# Nanobody variants against a helical site on a drug:proton antiporter

A protein surface that mixes acidic, polar and nonpolar side chains poses a chemical problem: a binder has to cover the nonpolar parts without leaving the neighbouring polar groups cut off from both water and bonding partners. The site considered here is such a surface, a helical face with adjoining strands and loops. It belongs to a drug:proton antiporter from Alphaproteobacteria, of which the sequence shown may be a single domain. The binder is a nanobody (VHH) of 115 residues.

Target sequence: MSLSISVTEDLETCFALRHQVFVEEQGVPVEEEQDALDGSATHLLALQDGVPVGTARIVFNGNTAKIGRVCVLSSTRGTGLGAKLIEAAVDAARARPGVTKAKLGAQIHALGFYEKLGFTAFGPVYDDAGIDHRDMVRDFT

Starting nanobody: QLQLVESGGGLVQAGGSMRLSCAASRNIEFFRVGWHRQAPGKQRELVAKILLSFANYADSVKGRFTISRDNTKNTVYLQMNSLKVEDTAVYYCAAYDFGEKREYWGQGTQVTVSS

Predicted starting complex, target first:
């Protein structure tokens, strides 16, 4: 078994994974899935035994890395891949000079997952694409 | 090894339709699969590609061609509508294996669009 998670320039493979999960499985409208931040963001791609299985996006703003568009194919869920993908995104964020924290918007049912990864919830519950979320932060200091 | 076999080509009048098939010798569900074409005296060009359910098209065929896949048959299709004489070419299927970092090619199928 071989797992590779790395920063990639292959946006189309990342977009194919996001399309499969967010558009096909979750019903996000196709015109809302990609946005203007995709072209300048850092993208991660996970390959397991040569198969593209997961992706995440990092958007940098000042000292903060915003991790989003996190998804893994359904066949790989419950295997720890999601946690490894988030840790790789945090590692990539920590490597950028001046970045001191990572933030993400978590679906309410996933707060416990991110808490085990060192994130802390803050702020109010809000709706995003019909799903309740809270923001979460992991401080690198 | 992976073998790709294209079929469905032939002669068609302008304005007509045709469907090409690319049958793979094994599972290509997670490969990026594309259709390319090469007209006489021209460079091979990408026409359409698909990874999972995500498809992209060259501007020259957008709205007229549709790429799709049936993973139960290890087959990728190119539905070509509103064909023009300019679509005349040999059409090739290509599949990219992310694990091997290798692209496999079929032998091609001729599409001829007559006015």
């Amino acid at each position: 078994m071989s797992l590779s998670i790395s920063v990639t320039e292959d946006l189309e493979t990342c977009f194919a994974l996001r399309h499969q999960v967010f558009v096909e499985e979750q019903g996000v409208p196709v015109e809302e899935e990609q946005d203007a931040l995709d072209g300048s963001a850092t993208h991660l791609l996970a390959l397991q035994d040569g198969v593209p299985v997961g992706t995440a996006r990092i958007v940098f703003n000042g000292n903060t890395a915003k991790i989003g568009r996190v998804c893994v194919l359904s066949s790989t869920r419950g295997t720890g891949l999601g946690a490894k993908l988030i840790e790789a995104a945090v590692d990539a964020a920590r490597a950028r000079p001046g970045v001191t924290k990572a933030k993400l918007g978590a679906q309410i049912h996933a707060l416990g997952f991110y808490e085990k990864l060192g994130f802390t919830a803050f702020g109010p519950v809000y709706d995003d694409a019909g799903i309740d979320h809270r923001d979460m932060v992991r401080d690198f200091t | 090894q992976l073998q790709l076999v294209e079929s469905g080509g032939g002669l068609v009048q302008a304005g007509g339709s045709m469907r090409l098939s690319c049958a793979a010798s094994r599972n290509i569900e997670f490969f990026r699969v594309g259709w390319h074409r090469q007209a006489p005296g021209k460079q091979r060009e990408l026409v359409a590609k698909i990874l999972l359910s995500f498809a992209n098209y060259a501007d020259s065929v957008k709205g007229r061609f549709t790429i799709s896949r049936d993973n139960t048959k290890n087959t990728v299709y190119l539905q070509m509508n509103s064909l023009k004489v300019e679509d005349t070419a040999v059409y090739y299927c290509a599949a990219y294996d992310f694990g091997e970092k290798r692209e496999y090619w079929g032998q091609g199928t001729q599409v001829t669009v007559s006015s």

All structures and changes in binding are predictions, not measurements. Numbering is sequential along each chain and follows no antibody scheme.

In the starting model, CDR2 residues Leu51, Leu52, Ser53 and Phe54 lie along the target's helical face, and binder Lys49 forms a salt bridge with target Glu12. In CDR1, Phe30 rests against target Val51 and Leu73, while Arg32 pairs with target Asp10 and hydrogen bonds to Thr13. In CDR3, Phe98 meets target Thr13 and Pro52, and Gly99 shares a backbone hydrogen bond with target Gly50. Each step edits the best design so far, called the baseline, and is compared with it.

## CDR2 and CDR3 against the helical face

Step 1 makes the edit S53Q, and predicted affinity for the target falls sharply. Binder Ser53 hydrogen bonds to target His19 and Gln20 and sits against Glu24, whereas the glutamine variant cannot be placed reliably on the target. The longer amide may be unable to reproduce the hydroxyl's bonding geometry, but no dependable structure is available to confirm this.

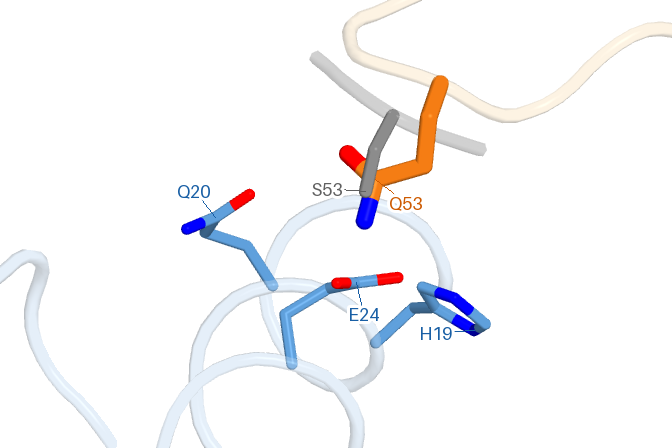
S53Q beside target His19, Gln20 and Glu24, with the old side chain in gray, the new one in orange and target residues in blue. In every panel, a dashed line is a polar contact in that particular model; a bond that most other predictions lack is treated as absent in the text.

If the binder takes on F98M in step 2, its engagement with the target is likely to be preserved. Methionine covers target Thr13 and Pro52 as phenylalanine does, although binder Gly99 loses its backbone bond to target Gly50. A flexible nonpolar chain appears to be an adequate substitute for the ring. With no gain, the baseline keeps Phe98.

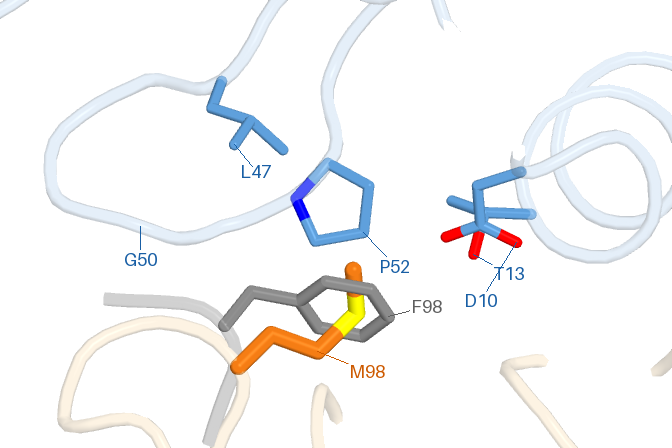
F98M near target Thr13, Gly50 and Pro52.

Step 3 compares the L52S variant with the baseline, and its computed binding is far worse. Binder Leu52 lies against target Leu17 and Gln20, and with serine the model settles on no trustworthy complex. A short polar side chain probably cannot replace leucine's nonpolar surface against the helix. The edit is dropped.

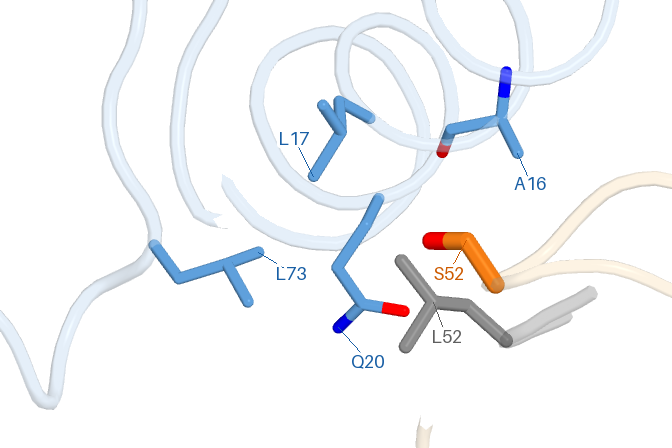
L52S laid onto the earlier design's pose, with target Ala16, Leu17, Gln20 and Leu73.

## The target patch around Phe15 and His19

The F54P variant of step 4 shows a large decrease in predicted affinity. Binder Phe54 covers target Phe15, Ala16 and His19, but the position of the proline variant is uncertain. Proline removes the aromatic ring and constrains the backbone, and either effect could disturb CDR2. The starting design remains the baseline.

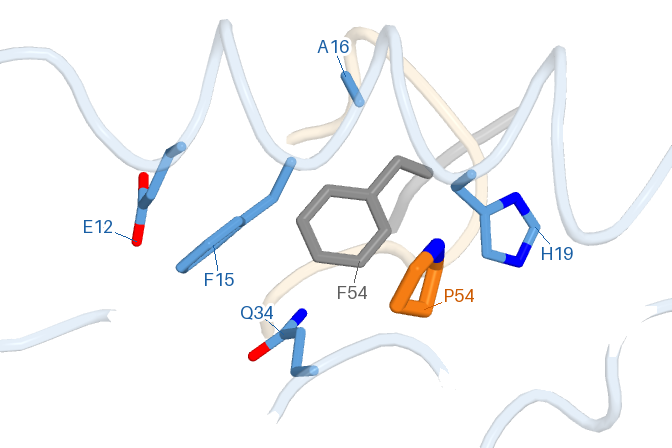
F54P superposed on the earlier design's pose, beside target Phe15, Ala16 and His19.

With F54Y in step 5, engagement is expected to be enhanced. Tyrosine retains the ring's contacts with target Phe15, Ala16 and His19 and adds a hydrogen bond to Gln34, in a target loop. The gain plausibly comes from reaching a polar partner without giving up any packing. Tyr54 enters the baseline.

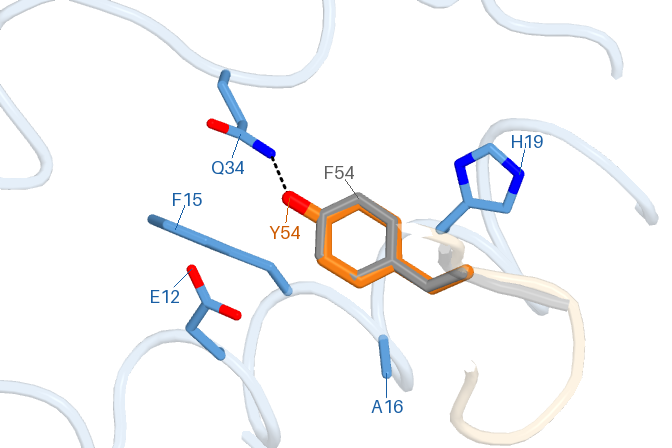
F54Y among target Phe15, Ala16, His19 and Gln34.

Step 6 sets F30H, F31Y and Y54L together against the baseline, and modelled binding is about equivalent. Binder His30 touches target Val51 as Phe30 does, and position 31 has no persistent target contact in either form. Leu54 still covers target Phe15, Ala16 and His19 but lacks the Gln34 bond, while binder Leu52 gains contact with target Ala16. Leucine thus seems acceptable at position 54 in this combination, although the individual effects cannot be separated. None of the edits is kept.

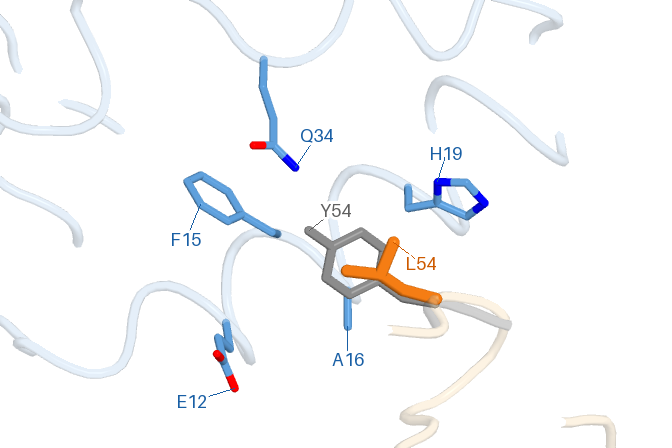
Y54L with target Phe15, Ala16, His19 and Gln34.

## CDR2 along the target from Glu12 to Glu24

In step 7, the edit S53T increases predicted affinity. Serine and threonine at this binder position both hydrogen bond to target Gln20 and rest against Glu24, so the contacts do not explain the difference. The extra methyl group may improve the local fit or steady the loop. Thr53 is carried forward.

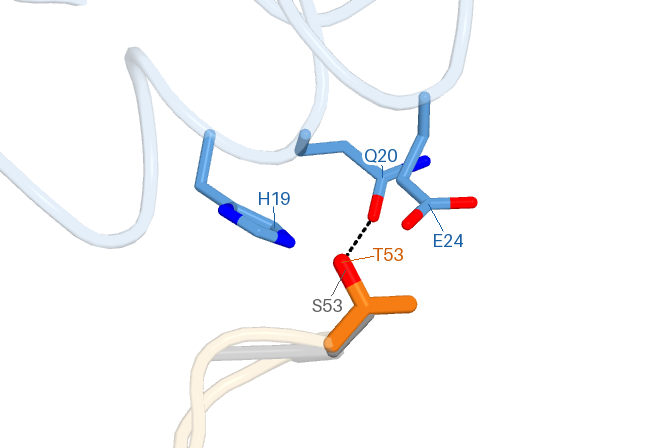
S53T next to target His19, Gln20 and Glu24.

If the binder acquires N56L in step 8, its engagement is likely to improve. Asn56, in CDR2, has no lasting contact with the target, whereas Leu56 leans on target Glu12. Glutamate carries methylene groups beneath its charged tip, and leucine may gain by covering them. Leu56 joins the baseline.

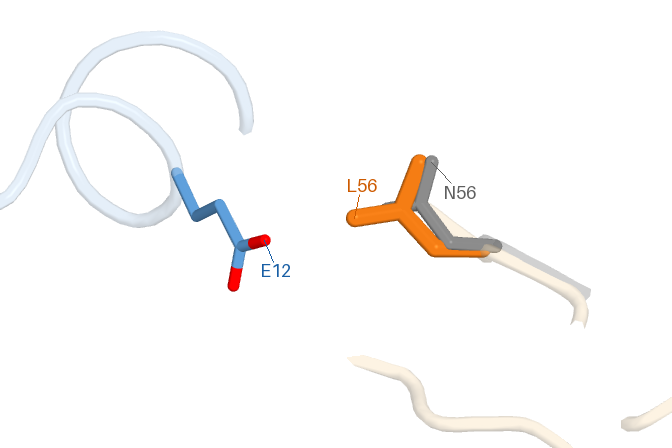
N56L beside target Glu12.

Step 9 tests L51S against this baseline, and predicted binding is far worse. Binder Leu51 sits over target Thr13 and Ala16, and the serine variant yields no reliable bound arrangement. These small target side chains probably need a bulky nonpolar partner to reach and cover them. Leucine stays.

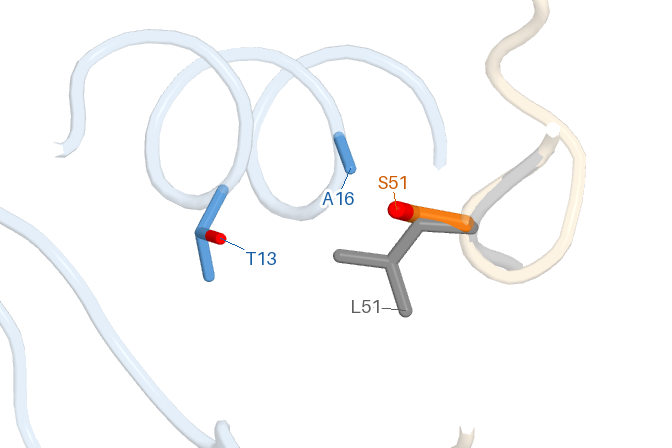
L51S laid onto the earlier design's pose, with target Thr13 and Ala16.

Step 10 combines L51M, L52V and F98S, and computed affinity drops steeply. In the baseline, binder Leu51 meets target Thr13 and Ala16, Leu52 meets target Leu17 and Gln20, and Phe98 meets target Thr13 and Pro52. The variant cannot be positioned with confidence. Reshaping so much nonpolar surface at once may spoil the fit, but no single edit can be blamed. All are discarded.

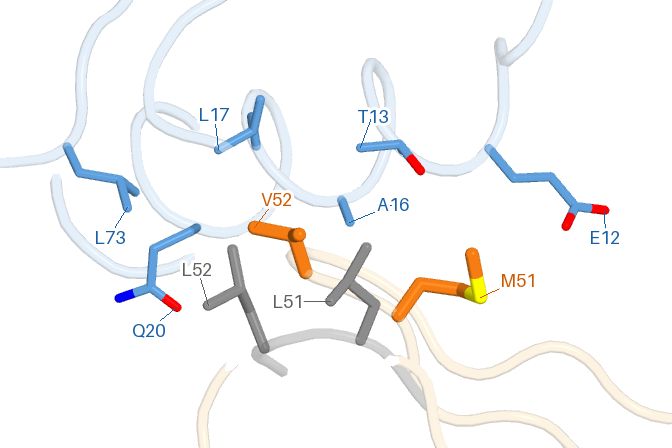
L52V and L51M superposed on the earlier design's pose, near target Thr13, Ala16, Leu17 and Gln20.

With F30Y, T53S and L56N in step 11, engagement is expected to be roughly preserved. Binder Tyr30 keeps the contact with target Val51. Ser53 bonds to target His19 as well as Gln20 and stays against Glu24, while Asn56 only grazes target Glu12. Reversing two favourable edits therefore has little net cost, perhaps because Tyr30 or the His19 bond compensates, though the contacts do not settle this. The baseline is unchanged.

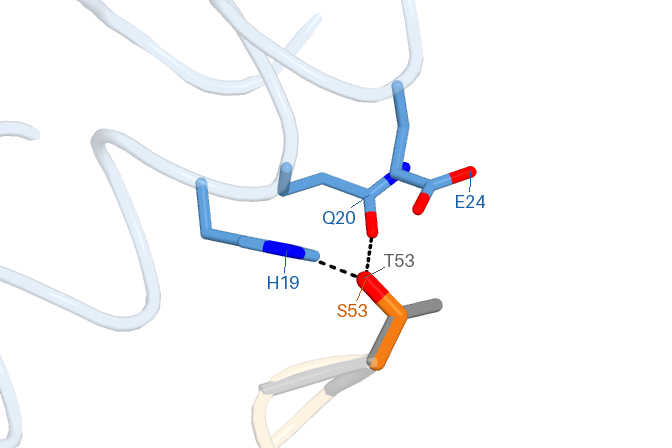
T53S with target His19, Gln20 and Glu24.

## CDR1 and CDR2 across the helical face

Step 12 compares a variant carrying F30H, R32W and L51F with the baseline, and its modelled binding is better. Binder His30 maintains contact with target Val51. Trp32 gives up arginine's salt bridge to target Asp10, but spreads over Glu12, Thr13 and Ala16 and hydrogen bonds to Thr13. Phe51 touches target Ala16 and Pro52, where leucine touches Thr13 and Ala16, and binder Leu52 shifts from target Leu17 to Leu73. Broader aromatic coverage may outweigh the lost charge pair, although the gain belongs to the set as a whole. All three edits are carried forward.

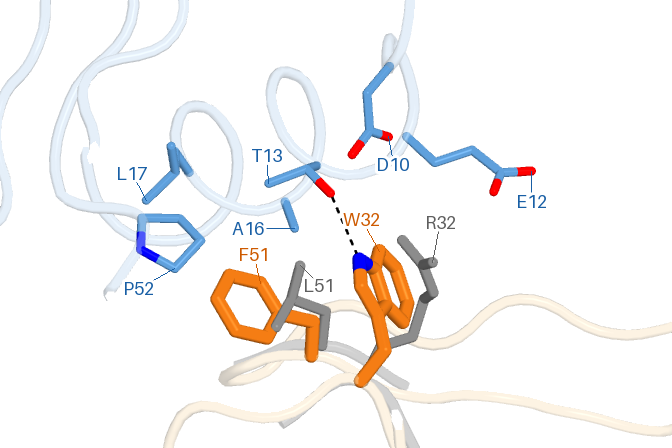
R32W and L51F with target Asp10, Glu12, Thr13, Ala16 and Pro52.

The edit F51V in step 13 decreases predicted affinity. Valine scarcely reaches target Ala16 and loses the ring's contact with Pro52, and binder Trp32 also comes away from Ala16. As with serine at this position, the side chain is probably too short to fill the space. The baseline retains Phe51.

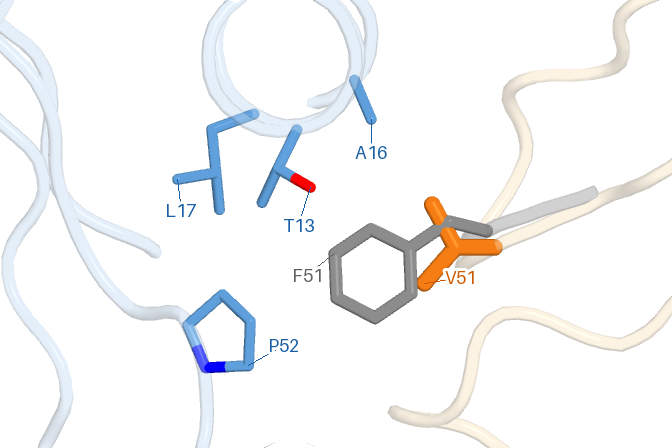
F51V near target Thr13, Ala16, Leu17 and Pro52.

If the binder takes on T53S alone in step 14, its engagement is likely to be preserved. Serine keeps the hydrogen bond to target Gln20 and the contact with Glu24, while binder Leu52 parts from target Leu73. The advantage of threonine in step 7 is not evident here, which suggests that it depends on the surrounding residues. Thr53 remains.

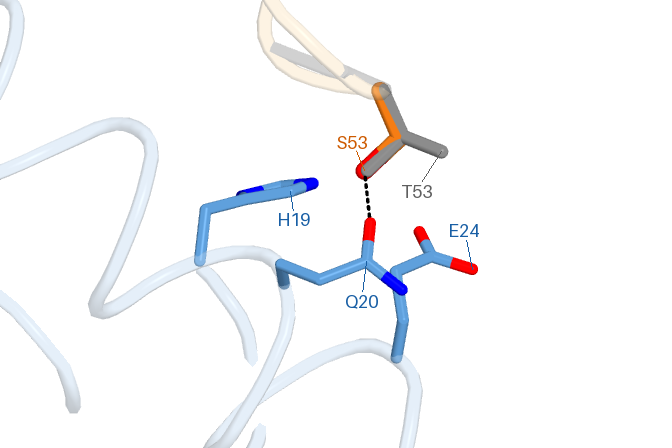
T53S alongside target His19, Gln20 and Glu24.

Step 15 weighs W32Y against the baseline, and computed binding is worse. Tyrosine only brushes target Glu12 and Thr13, losing tryptophan's Ala16 contact and its hydrogen bond to Thr13. Elsewhere, binder Phe98 leaves target Thr13, Gly99 loses its bond to target Gly50, and Leu52 moves from target Leu73 to Leu17. The larger indole ring appears both to cover the helix and to help seat CDR3. Trp32 is kept.

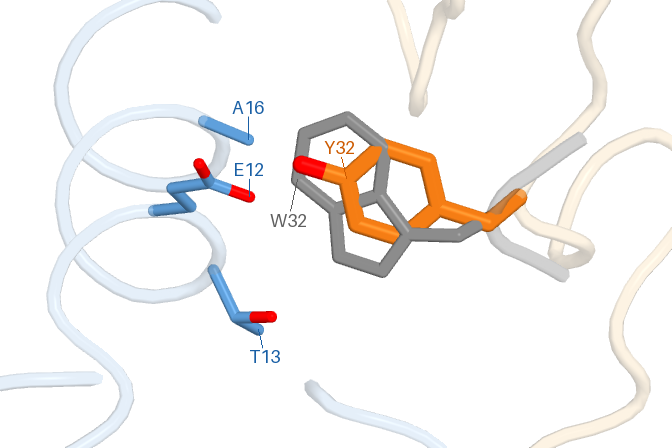
W32Y beside target Glu12, Thr13 and Ala16.

In step 16, the K49H variant's predicted affinity decreases greatly. The salt bridge from binder Lys49 to target Glu12 gives way to a hydrogen bond, and binder Phe51 picks up a contact with target Thr13. Histidine is shorter and mostly uncharged at neutral pH, so it probably compensates poorly for an acidic group flanked by binder Trp32 and Leu56. Lysine stays in the baseline.

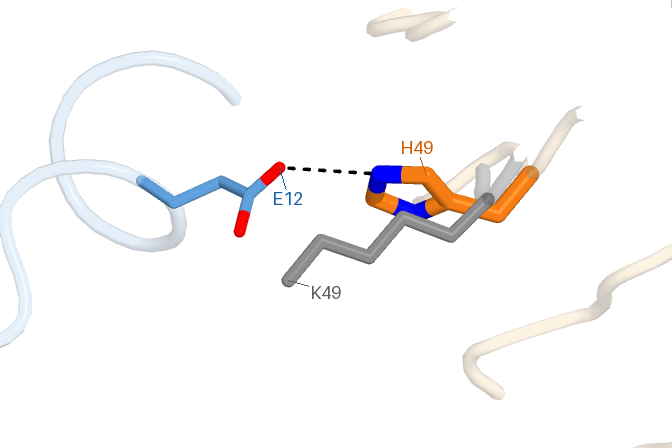
K49H with target Glu12.

With Y54I in step 17, engagement is expected to be severely impaired. Isoleucine still meets target Ala16 and His19 but loses both the Phe15 contact and the Gln34 hydrogen bond. The leucine variant of step 6 also lacks that bond yet holds level, so the loss of Phe15 or isoleucine's branching near the backbone may matter more. The other edits in step 6 make this comparison tentative. Tyr54 is retained.

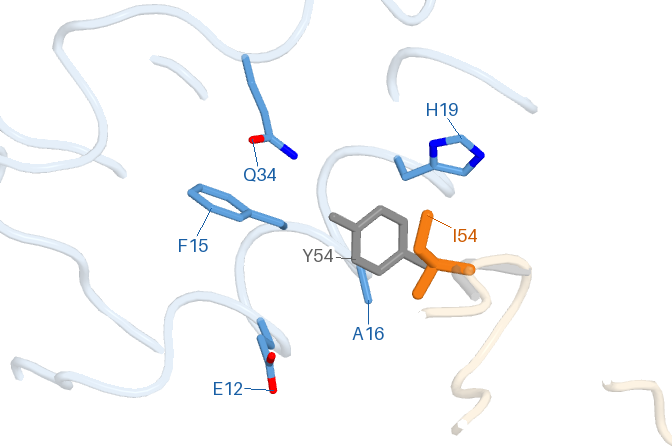
Y54I among target Phe15, Ala16, His19 and Gln34.

Step 18 compares T53K with the baseline, and predicted binding is about the same. Lysine stays against target Glu24 without threonine's bond to Gln20, and binder Leu52 loses contact with target Leu73. A positive charge near Glu24 may offset these losses, although no salt bridge is modelled. Length alone therefore seems not to explain the glutamine result in step 1. The edit is not adopted.

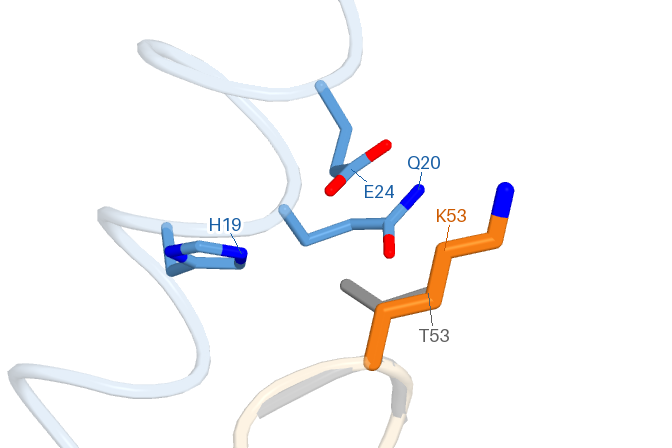
T53K next to target His19, Gln20 and Glu24.

## The whole interface

The best design is the variant from step 12, which differs from the start by F30H, R32W, L51F, S53T, F54Y and N56L. Its predicted binding is far better than that of the starting nanobody, and its interface is modelled with confidence.

Final nanobody: QLQLVESGGGLVQAGGSMRLSCAASRNIEHFWVGWHRQAPGKQRELVAKIFLTYALYADSVKGRFTISRDNTKNTVYLQMNSLKVEDTAVYYCAAYDFGEKREYWGQGTQVTVSS

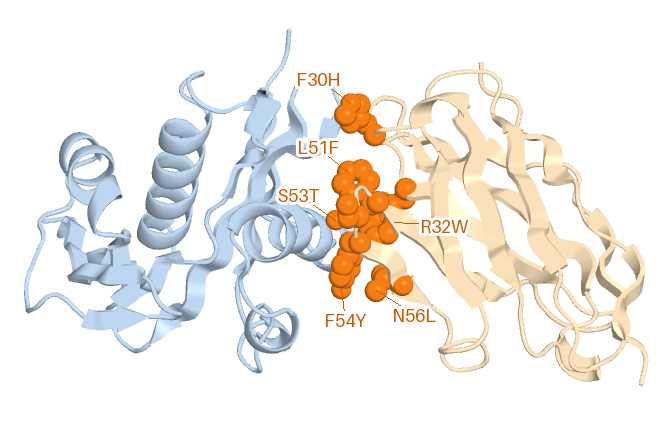
The whole final complex, with the target in pale blue, the binder in pale orange and side chains that differ from the start as orange spheres.

The predictions favour a binder that covers the target helix around Thr13 and Ala16 with large nonpolar side chains while supplying a positive charge to Glu12. In this nanobody, that means tryptophan at position 32, phenylalanine at 51 and lysine at 49, supported by leucines at 52 and 56. Position 54 favours tyrosine, which both reaches target Phe15 and bonds to Gln34.

Other binder positions allow more latitude. Position 98 accepts phenylalanine or methionine, and position 30 keeps its contact as phenylalanine, histidine or tyrosine, although it is never varied alone. Position 53 accepts threonine, serine or lysine in the final background.

The predictions argue against serine or valine at position 51, serine at 52, glutamine at 53, and proline or isoleucine at 54. They also disfavour reducing Trp32 to tyrosine and exchanging the salt bridge of Lys49 for histidine's hydrogen bond.